Target, a bacterial ABM domain-containing protein: MIERHVTFNVIPGKEKDFETLFKEEYSIAMSRQPGFGSVTLLKEHEKEAVYQMVIRFQSLETAAAWRDPADQKALSPKIKALYKESTVQVYEVITQKIAS

Starting design, an 87-residue minibinder: MSEEERRMRKRLRRAAIPILLKYGGFGGKDQGEKMLEAVREELERLPEEERRIFVDIFIRELKKYVDEKKFKKLKKRVREILEEVLQ

Co-folded model of the target and the binder:
Amino acid sequence: MIERHVTFNVIPGKEKDFETLFKEEYSIAMSRQPGFGSVTLLKEHEKEAVYQMVIRFQSLETAAAWRDPADQKALSPKIKALYKESTVQVYEVITQKIAS
Amino acid sequence: MSEEERRMRKRLRRAAIPILLKYGGFGGKDQGEKMLEAVREELERLPEEERRIFVDIFIRELKKYVDEKKFKKLKKRVREILEEVLQ
Repeated sequence: MIERHVTFNVIPGKEKDFETLFKEEYSIAMSRQPGFGSVTLLKEHEKEAVYQMVIRFQSLETAAAWRDPADQKALSPKIKALYKESTVQVYEVITQKIAS
Repeated sequence: MSEEERRMRKRLRRAAIPILLKYGGFGGKDQGEKMLEAVREELERLPEEERRIFVDIFIRELKKYVDEKKFKKLKKRVREILEEVLQ
């Protein structure tokens, strides 16, 4: 299980556009991909325009394959127009505990 | 292609993917130099005979992550790094 953390500094004033694009288009397209685990969009509690997308895929290969679909290729420029900067970290999931 | 060569190419692709996931796509907006440094580090780690094959695989995958203008610039820089490491 691979987890990516993508931190975005969203362009001030485009926060709602960013959240809407994620909720209505980007997350839906990603959820259809083989090996999709989950995706979550977080807003930093105290900072303006700081978001993190937390993405799980079963493997490096399924995470890389997300670059192939036409939907991703159409959505990538739309997202890139809404943020100033991003950083990415790539993790292997070692353990997880979820409330029962 | 032999089974051994196929396994080697799969291993090299798996080495390329994390670099592209980290510095391409979302992270690649202003991180081209960090990508190139990661490529250099990987090439220095690889056996000399695998370095050219890794670069071919990396360039093929890179096309999926960046626009055409960035692709042409980064492709040239990656090949320059390969020649430096092979010296």

The site spanned helices and strands of the target. Binder helix 1 laid R14, I17, P18 and L21 against target L60, E61, A63, A64 and R4. From the following loop, binder F26 reached a hydrophobic pocket of target V6, F8, Y26, I79 and Y83. Binder Q31, in helix 2, hydrogen-bonded to the backbone of target S86, while K64 and Y65 in helix 3 met target D68 and R67.

None of these binders was made or assayed, so all structures and binding effects are predictions. Each round applied replacements to the reference, the best binder so far.

## Round 1: two charges on helix 1

R13->A and K22->E had a strongly negative predicted effect. Binder R13 had only grazed target E61 and A64, and K22 the strand from V88 to V90, yet the variant could not be placed confidently. Those light contacts did not explain the result, though losing positive charge near acidic target residues may have contributed.

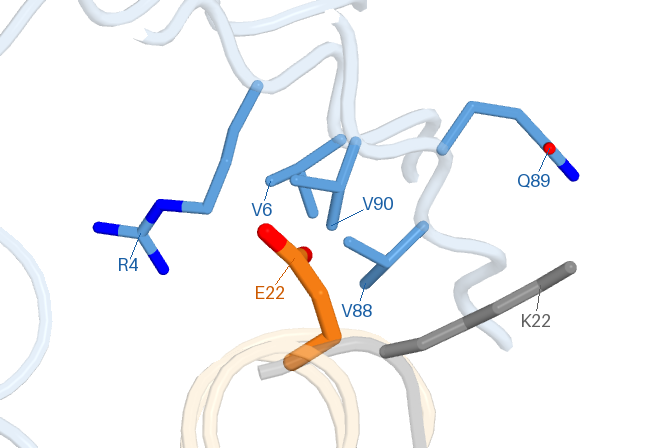
K22->E laid onto the earlier pose near target R4, V88 and V90, with the old side chain gray, the new one orange and target residues blue. Dashes in these pictures mark polar contacts in a single prediction; the discussion ignores those that don't recur across predictions.

## Round 2: the loop and helix 3

For F26->I, K64->E and Y65->F, the predicted effect was negative. The smaller isoleucine kept target F8, Y26 and I79 and reached S76, but lost V6 and Y83, and the loop's backbone hydrogen bonds rearranged. Binder E64 rested against target R67 and gave up the salt bridge to D68, while F65 still touched R67. Poorer pocket filling and the lost ion pair were both plausible costs.

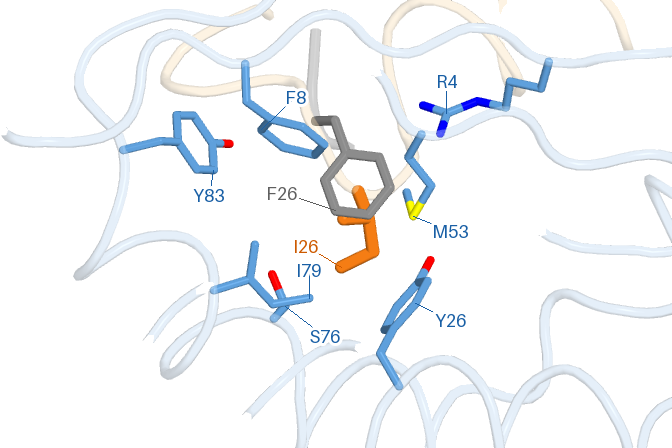
F26->I among target F8, Y26, I79 and Y83.

## Round 3: helix 1 and the loop

I17->M, P18->L, K22->W and F26->W together had a large negative predicted effect. No reliable pose remained. Binder I17 and P18 had covered target L60, and F26 had occupied the pocket. The added bulk, especially the tryptophans, may have crowded the interface.

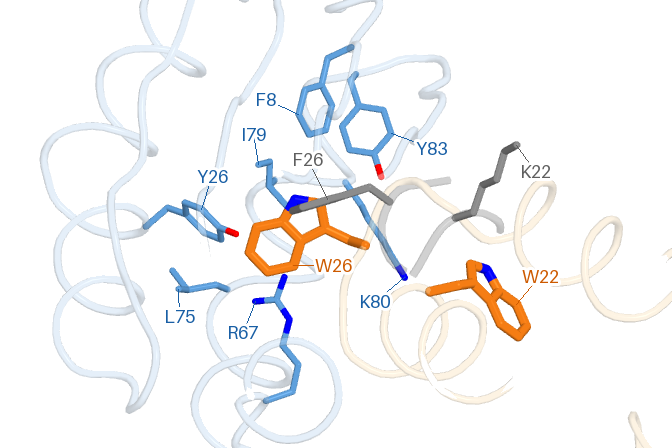
F26->W and K22->W, with target F8, Y26, I79 and Y83.

## Round 4: positions 17, 21 and 64

The predicted effect of I17->W, L21->D and K64->Y was strongly negative, leaving the binder's placement uncertain. Binder L21 had packed against target R4 and A63, where aspartate would offer little nonpolar surface. Tryptophan also enlarged the side chain facing target L60 and A64, and tyrosine could not form a salt bridge with D68.

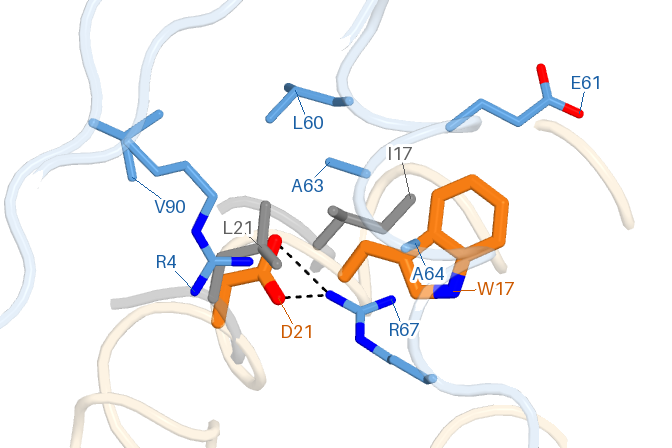
L21->D and I17->W near target R4, L60, A63 and A64.

## Round 5: positions 21 and 31

L21->E with Q31->G had a sharply negative predicted effect. No convincing complex emerged. An acid near target R4 might seem attractive, but burying a carboxylate where leucine had packed costs desolvation. Glycine also removed the side chain that bonded to target S86 and could have loosened binder helix 2.

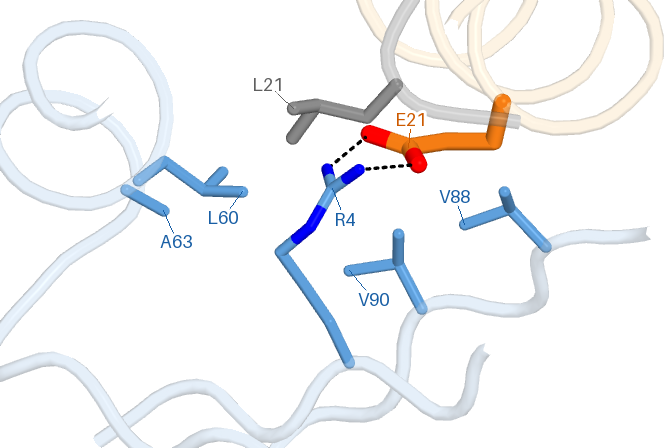
L21->E near target R4, L60 and A63.

## Round 6: positions 17 and 29

I17->L and K29->P were about neutral in predicted effect. Leucine kept target L60 and A64 and added E61, as suits a similar nonpolar side chain. Proline dropped a faint contact with target K84, and binder F26 lost touch with target Y26 and I79. Gains and losses may have cancelled, and the starting design remained the reference.

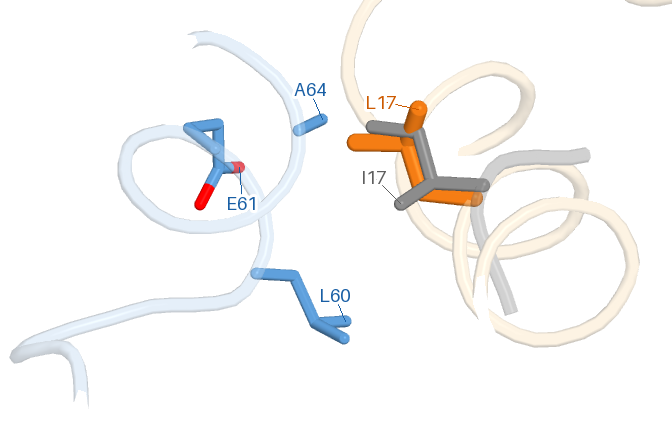
I17->L against target L60, E61 and A64.

## Round 7: positions 31 and 65

Q31->M and Y65->T produced a large negative predicted effect, with no trustworthy pose. Methionine could not replace glutamine's hydrogen bond to target S86. Short, branched threonine lacked the ring that had lain against target R67, and it is also a poor helix former.

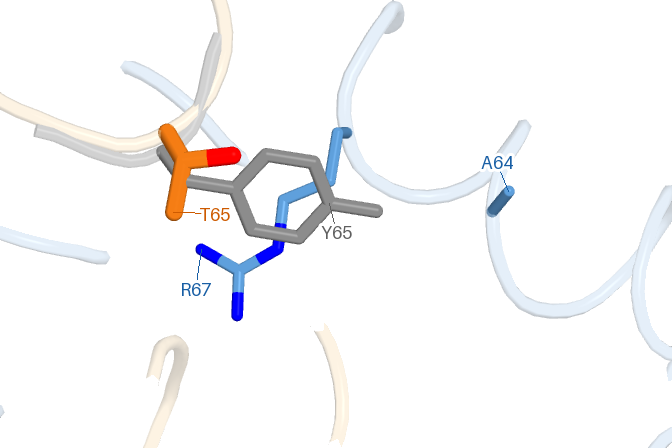
Y65->T laid onto the earlier pose, beside target A64 and R67.

## Round 8: positions 22 and 31

With K22->L and Q31->R, the predicted effect was strongly negative. The model found no dependable placement. Both binder positions had faced the target strand from S86 to V90. Exposed strand backbone suits polar partners of the right reach, which leucine and the longer arginine may not have supplied.

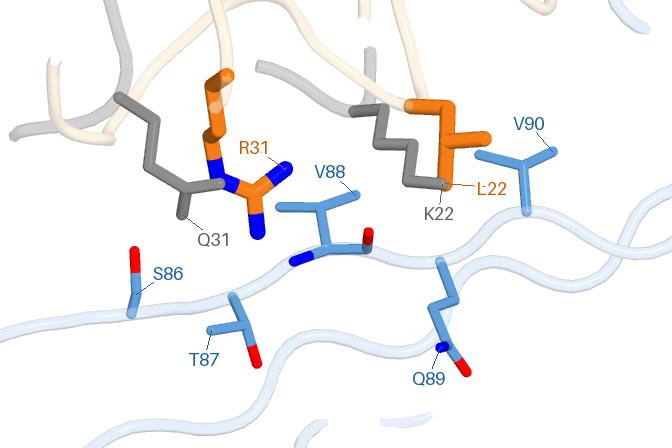
K22->L and Q31->R along target S86 to V90.

## Round 9: from helix 1 into the loop

L21->H, K22->M, F26->W and G27->I had a heavily negative predicted effect, and the pose became unreliable. Histidine put a polar ring where leucine had met target R4 and A63, and tryptophan enlarged the pocket residue. Binder G27 had skimmed target S86 and V88, where a branched side chain could have distorted the loop.

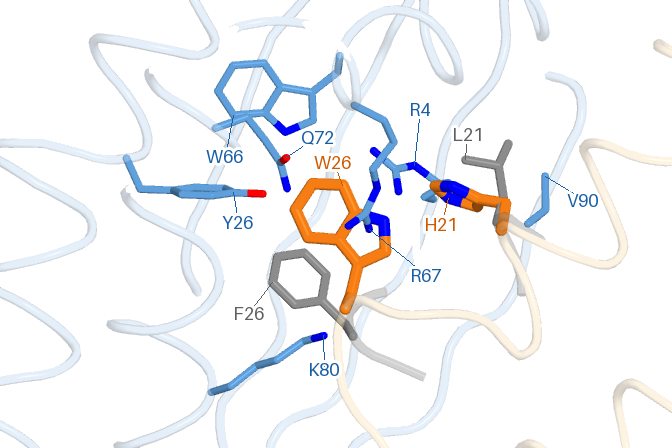
F26->W and L21->H laid onto the earlier pose, with target R4, Y26 and R67.

## Round 10: positions 3, 64 and 65

The predicted effect of E3->R, K64->R and Y65->F was positive, and this variant became the reference. Binder R64 kept the salt bridge to target D68. F65 held on to target R67, added packing on A64 and made a backbone hydrogen bond with R67, while binder I17 picked up target E61. Shedding the hydroxyl may have let the ring sit closer. Binder R3 made no lasting contact, and no replacement could be credited alone.

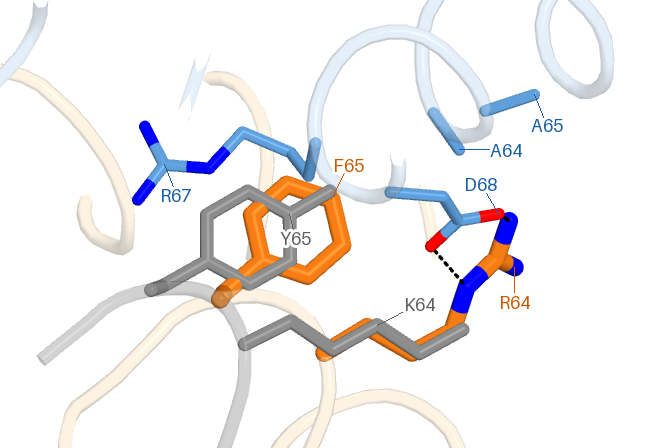
K64->R and Y65->F beside target A64, R67 and D68.

## Round 11: positions 17, 37 and 52

I17->Y, E37->R and R52->E left the predicted effect roughly neutral and were not kept. Tyrosine covered target L60, E61 and A64 just as isoleucine had, suggesting room for a ring there. Binder positions 37 and 52, in helices 2 and 3, stayed clear of the target.

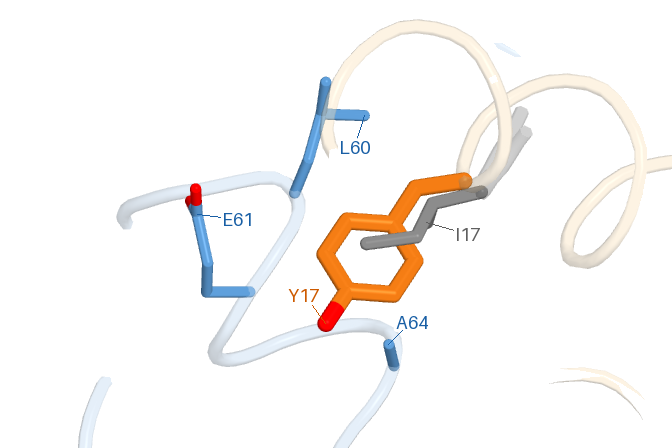
I17->Y against target L60, E61 and A64.

## Round 12: positions 31 and 56

Q31->A and D56->E had a negative predicted effect. Binder Q31 by now only brushed target S86, and alanine lost that touch. Backbone hydrogen bonds appeared from binder G28 to target S86 and from L21 to target R4, but binder K22 lost the packing it had acquired on target V88. Binder position 56, in helix 3, made no steady contact, so the cause remained unclear.

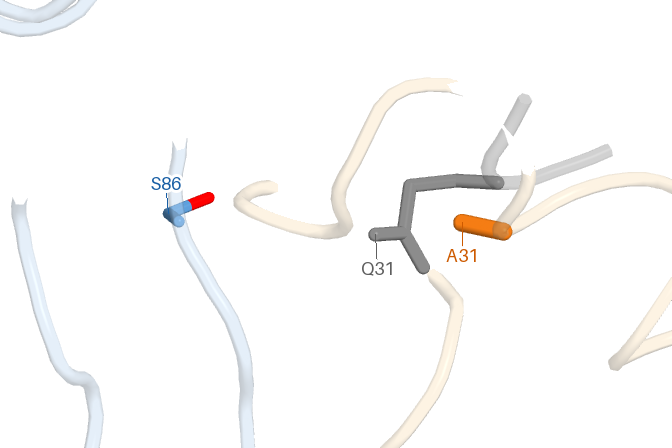
Q31->A beside target S86.

## Round 13: helices 1 and 4

I17->Y, P18->V, E68->K and F71->Y gave a positive predicted effect and formed the new reference. Binder Y17 kept target L60, E61 and A64, V18 kept L60, and the helix 4 replacements stayed off the target. The contacts therefore did not explain the gain. Tyrosine had also appeared in neutral round 11; perhaps removing proline regularized helix 1, or helix 4 contributed indirectly.

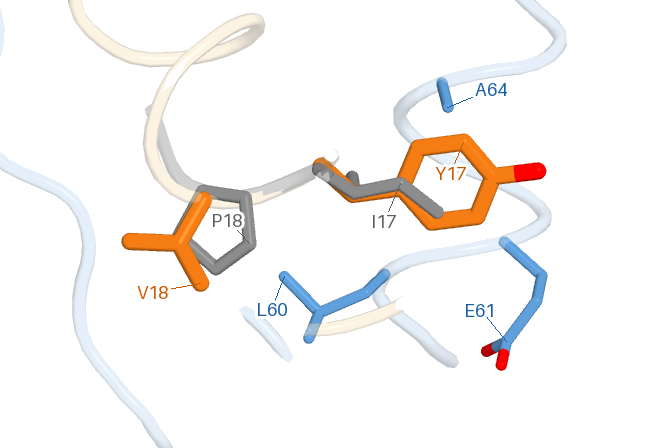
I17->Y and P18->V against target L60, E61 and A64.

## Round 14: helices 3 and 4

For E48->P, I81->V and L86->N, the predicted effect was essentially nil, and the reference stood. None of these binder positions had a lasting target contact before or after, which fitted the unchanged outcome.

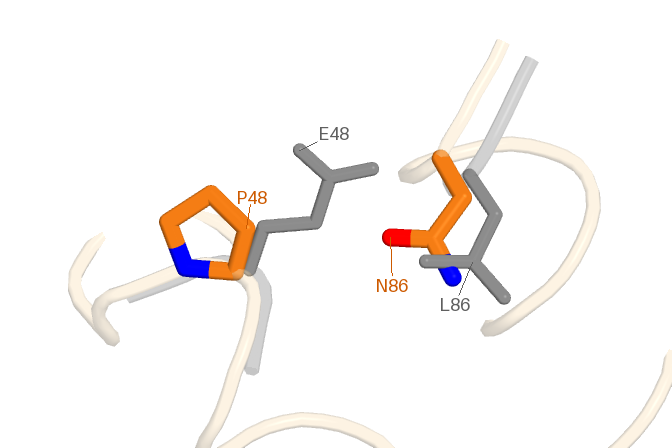
E48->P and L86->N, with no target residue close enough to be drawn.

## Round 15: helix 2

Q31->A with E41->R had a positive predicted effect, and both were carried forward. Alanine again gave up the faint touch on target S86, and binder G28 again bonded to it backbone to backbone. This time binder K22 stayed on target V88. The smaller side chain may have let the loop settle, but round 12 showed that it guaranteed no gain. The new background or binder R41, which made no steady contact, may have mattered.

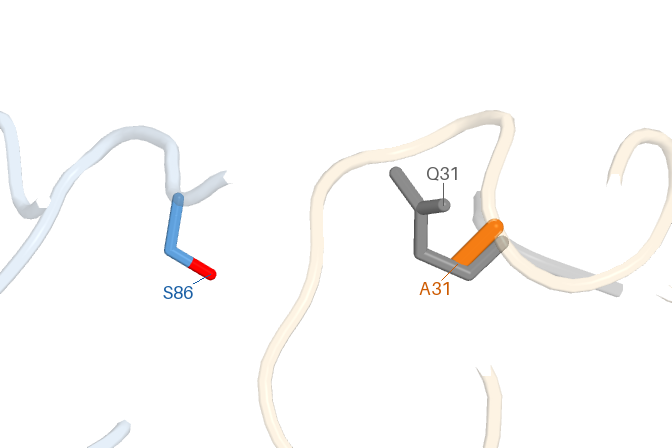
Q31->A next to target S86.

## Round 16: positions 26 and 64

F26->Y and R64->E had a large negative predicted effect. The binder's new tyrosine hydrogen-bonded to target Y26 and packed on M53 and V88, but no longer on I79 and Y83. Binder E64 lost the salt bridge to target D68 and only grazed R67. Binder G28 and F65 also lost their backbone hydrogen bonds. As in round 2, a changed pocket residue and a reversed charge came together, so their costs could not be separated.

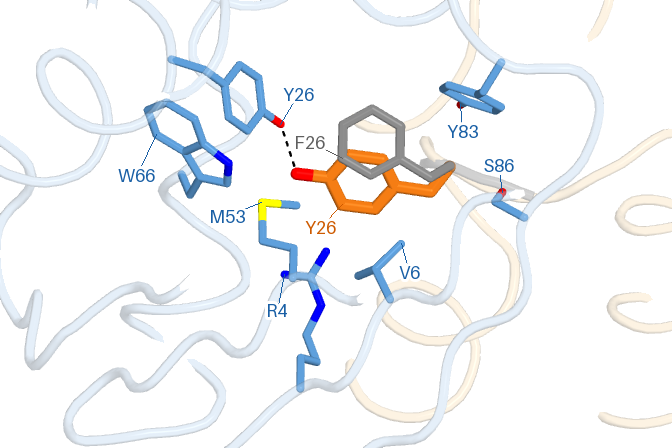
F26->Y among target V6, Y26, M53 and Y83.

## Round 17: helix 1 and position 65

The predicted effect of Y17->P, V18->A, K22->P and F65->Y was severely negative, with no credible pose. Prolines, which lack the backbone NH, probably disrupted the helix that covered target L60, E61, A64 and V88. Alanine offered L60 less surface. Tyrosine, facing target R67, merely restored the starting residue and seemed a less likely cause.

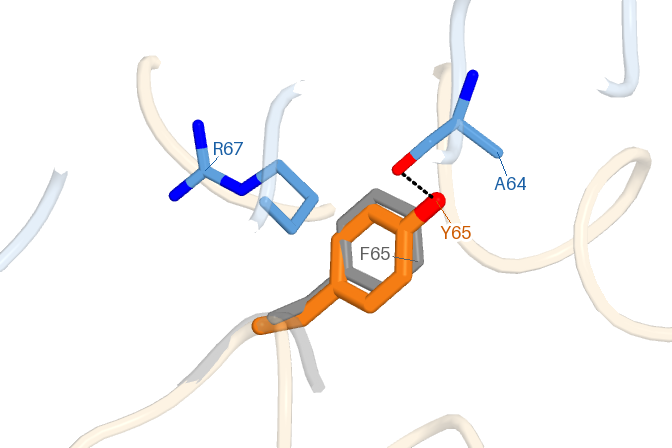
F65->Y beside target A64 and R67.

## Round 18: positions 14, 21, 26 and 27

R14->H, L21->F, F26->L and G27->Y were strongly negative in predicted effect. The binder could not be positioned reliably. Histidine was unlikely to sustain the salt bridge to target E61, phenylalanine added bulk by target R4 and A63, and leucine took the ring out of the pocket. Tyrosine may have strained the loop where glycine's backbone had bonded to target S86.

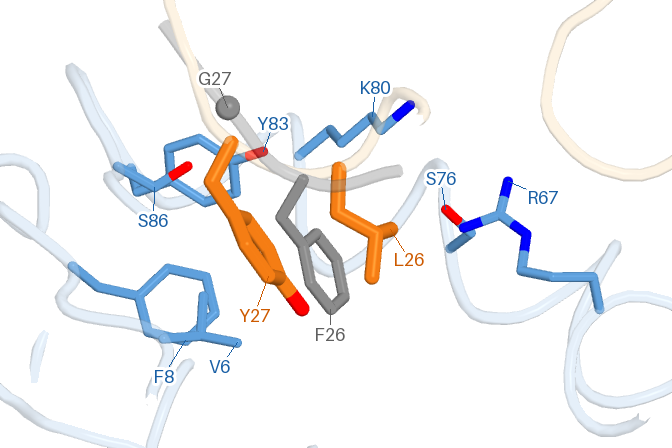
F26->L and G27->Y laid onto the earlier pose, with target F8, Y83 and S86.

## Round 19: positions 22 and 64

K22->Q and R64->H carried a large negative predicted effect. Glutamine traded packing on target V88 for a hydrogen bond to its backbone, and histidine reduced the salt bridge with target D68 to a hydrogen bond. Binder L21 and F26 gained backbone hydrogen bonds, while G27 and F65 lost theirs. The new bonds apparently did not make up for the lost charge and packing.

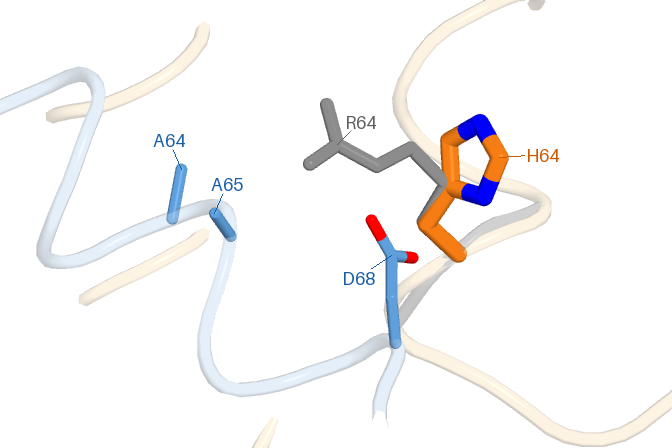
R64->H near target A64, A65 and D68.

## What the predictions favor

The best design came from round 15 and carried E3->R, I17->Y, P18->V, Q31->A, E41->R, K64->R, Y65->F, E68->K and F71->Y. Its predicted binding was far better than the start's, and its modelled interface was confident, although binder K70 lay near the like charge of target K80.

Final design: MSREERRMRKRLRRAAYVILLKYGGFGGKDAGEKMLEAVRRELERLPEEERRIFVDIFIRELKRFVDKKKYKKLKKRVREILEEVLQ

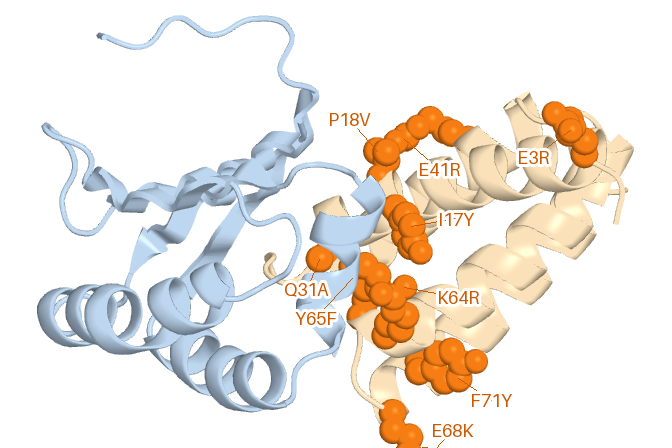
The whole final complex, with the target pale blue, the binder pale orange and side chains that differ from the start as orange spheres.

Because replacements always came in groups, these preferences were inferences. The predictions favored phenylalanine at binder position 26, in the pocket of target V6, F8, Y26, I79 and Y83, followed by glycines whose backbone could bond to target S86. Along an intact helix 1, they favored R14 paired with target E61, a sizeable nonpolar or aromatic residue at 17 and valine at 18 over target L60, leucine at 21 against target R4 and A63, and lysine at 22 on target V88. In helix 3, they favored a positive side chain at 64 for target D68 and an aromatic ring at 65 against target R67.

The changes to avoid, going by the variants that fared worse, were acids at binder positions 21, 22 or 64, other side chains at 26, bulk at 27, and prolines at 17 and 22. New hydrogen bonds were not enough to improve predicted binding when packing or a salt bridge was given up.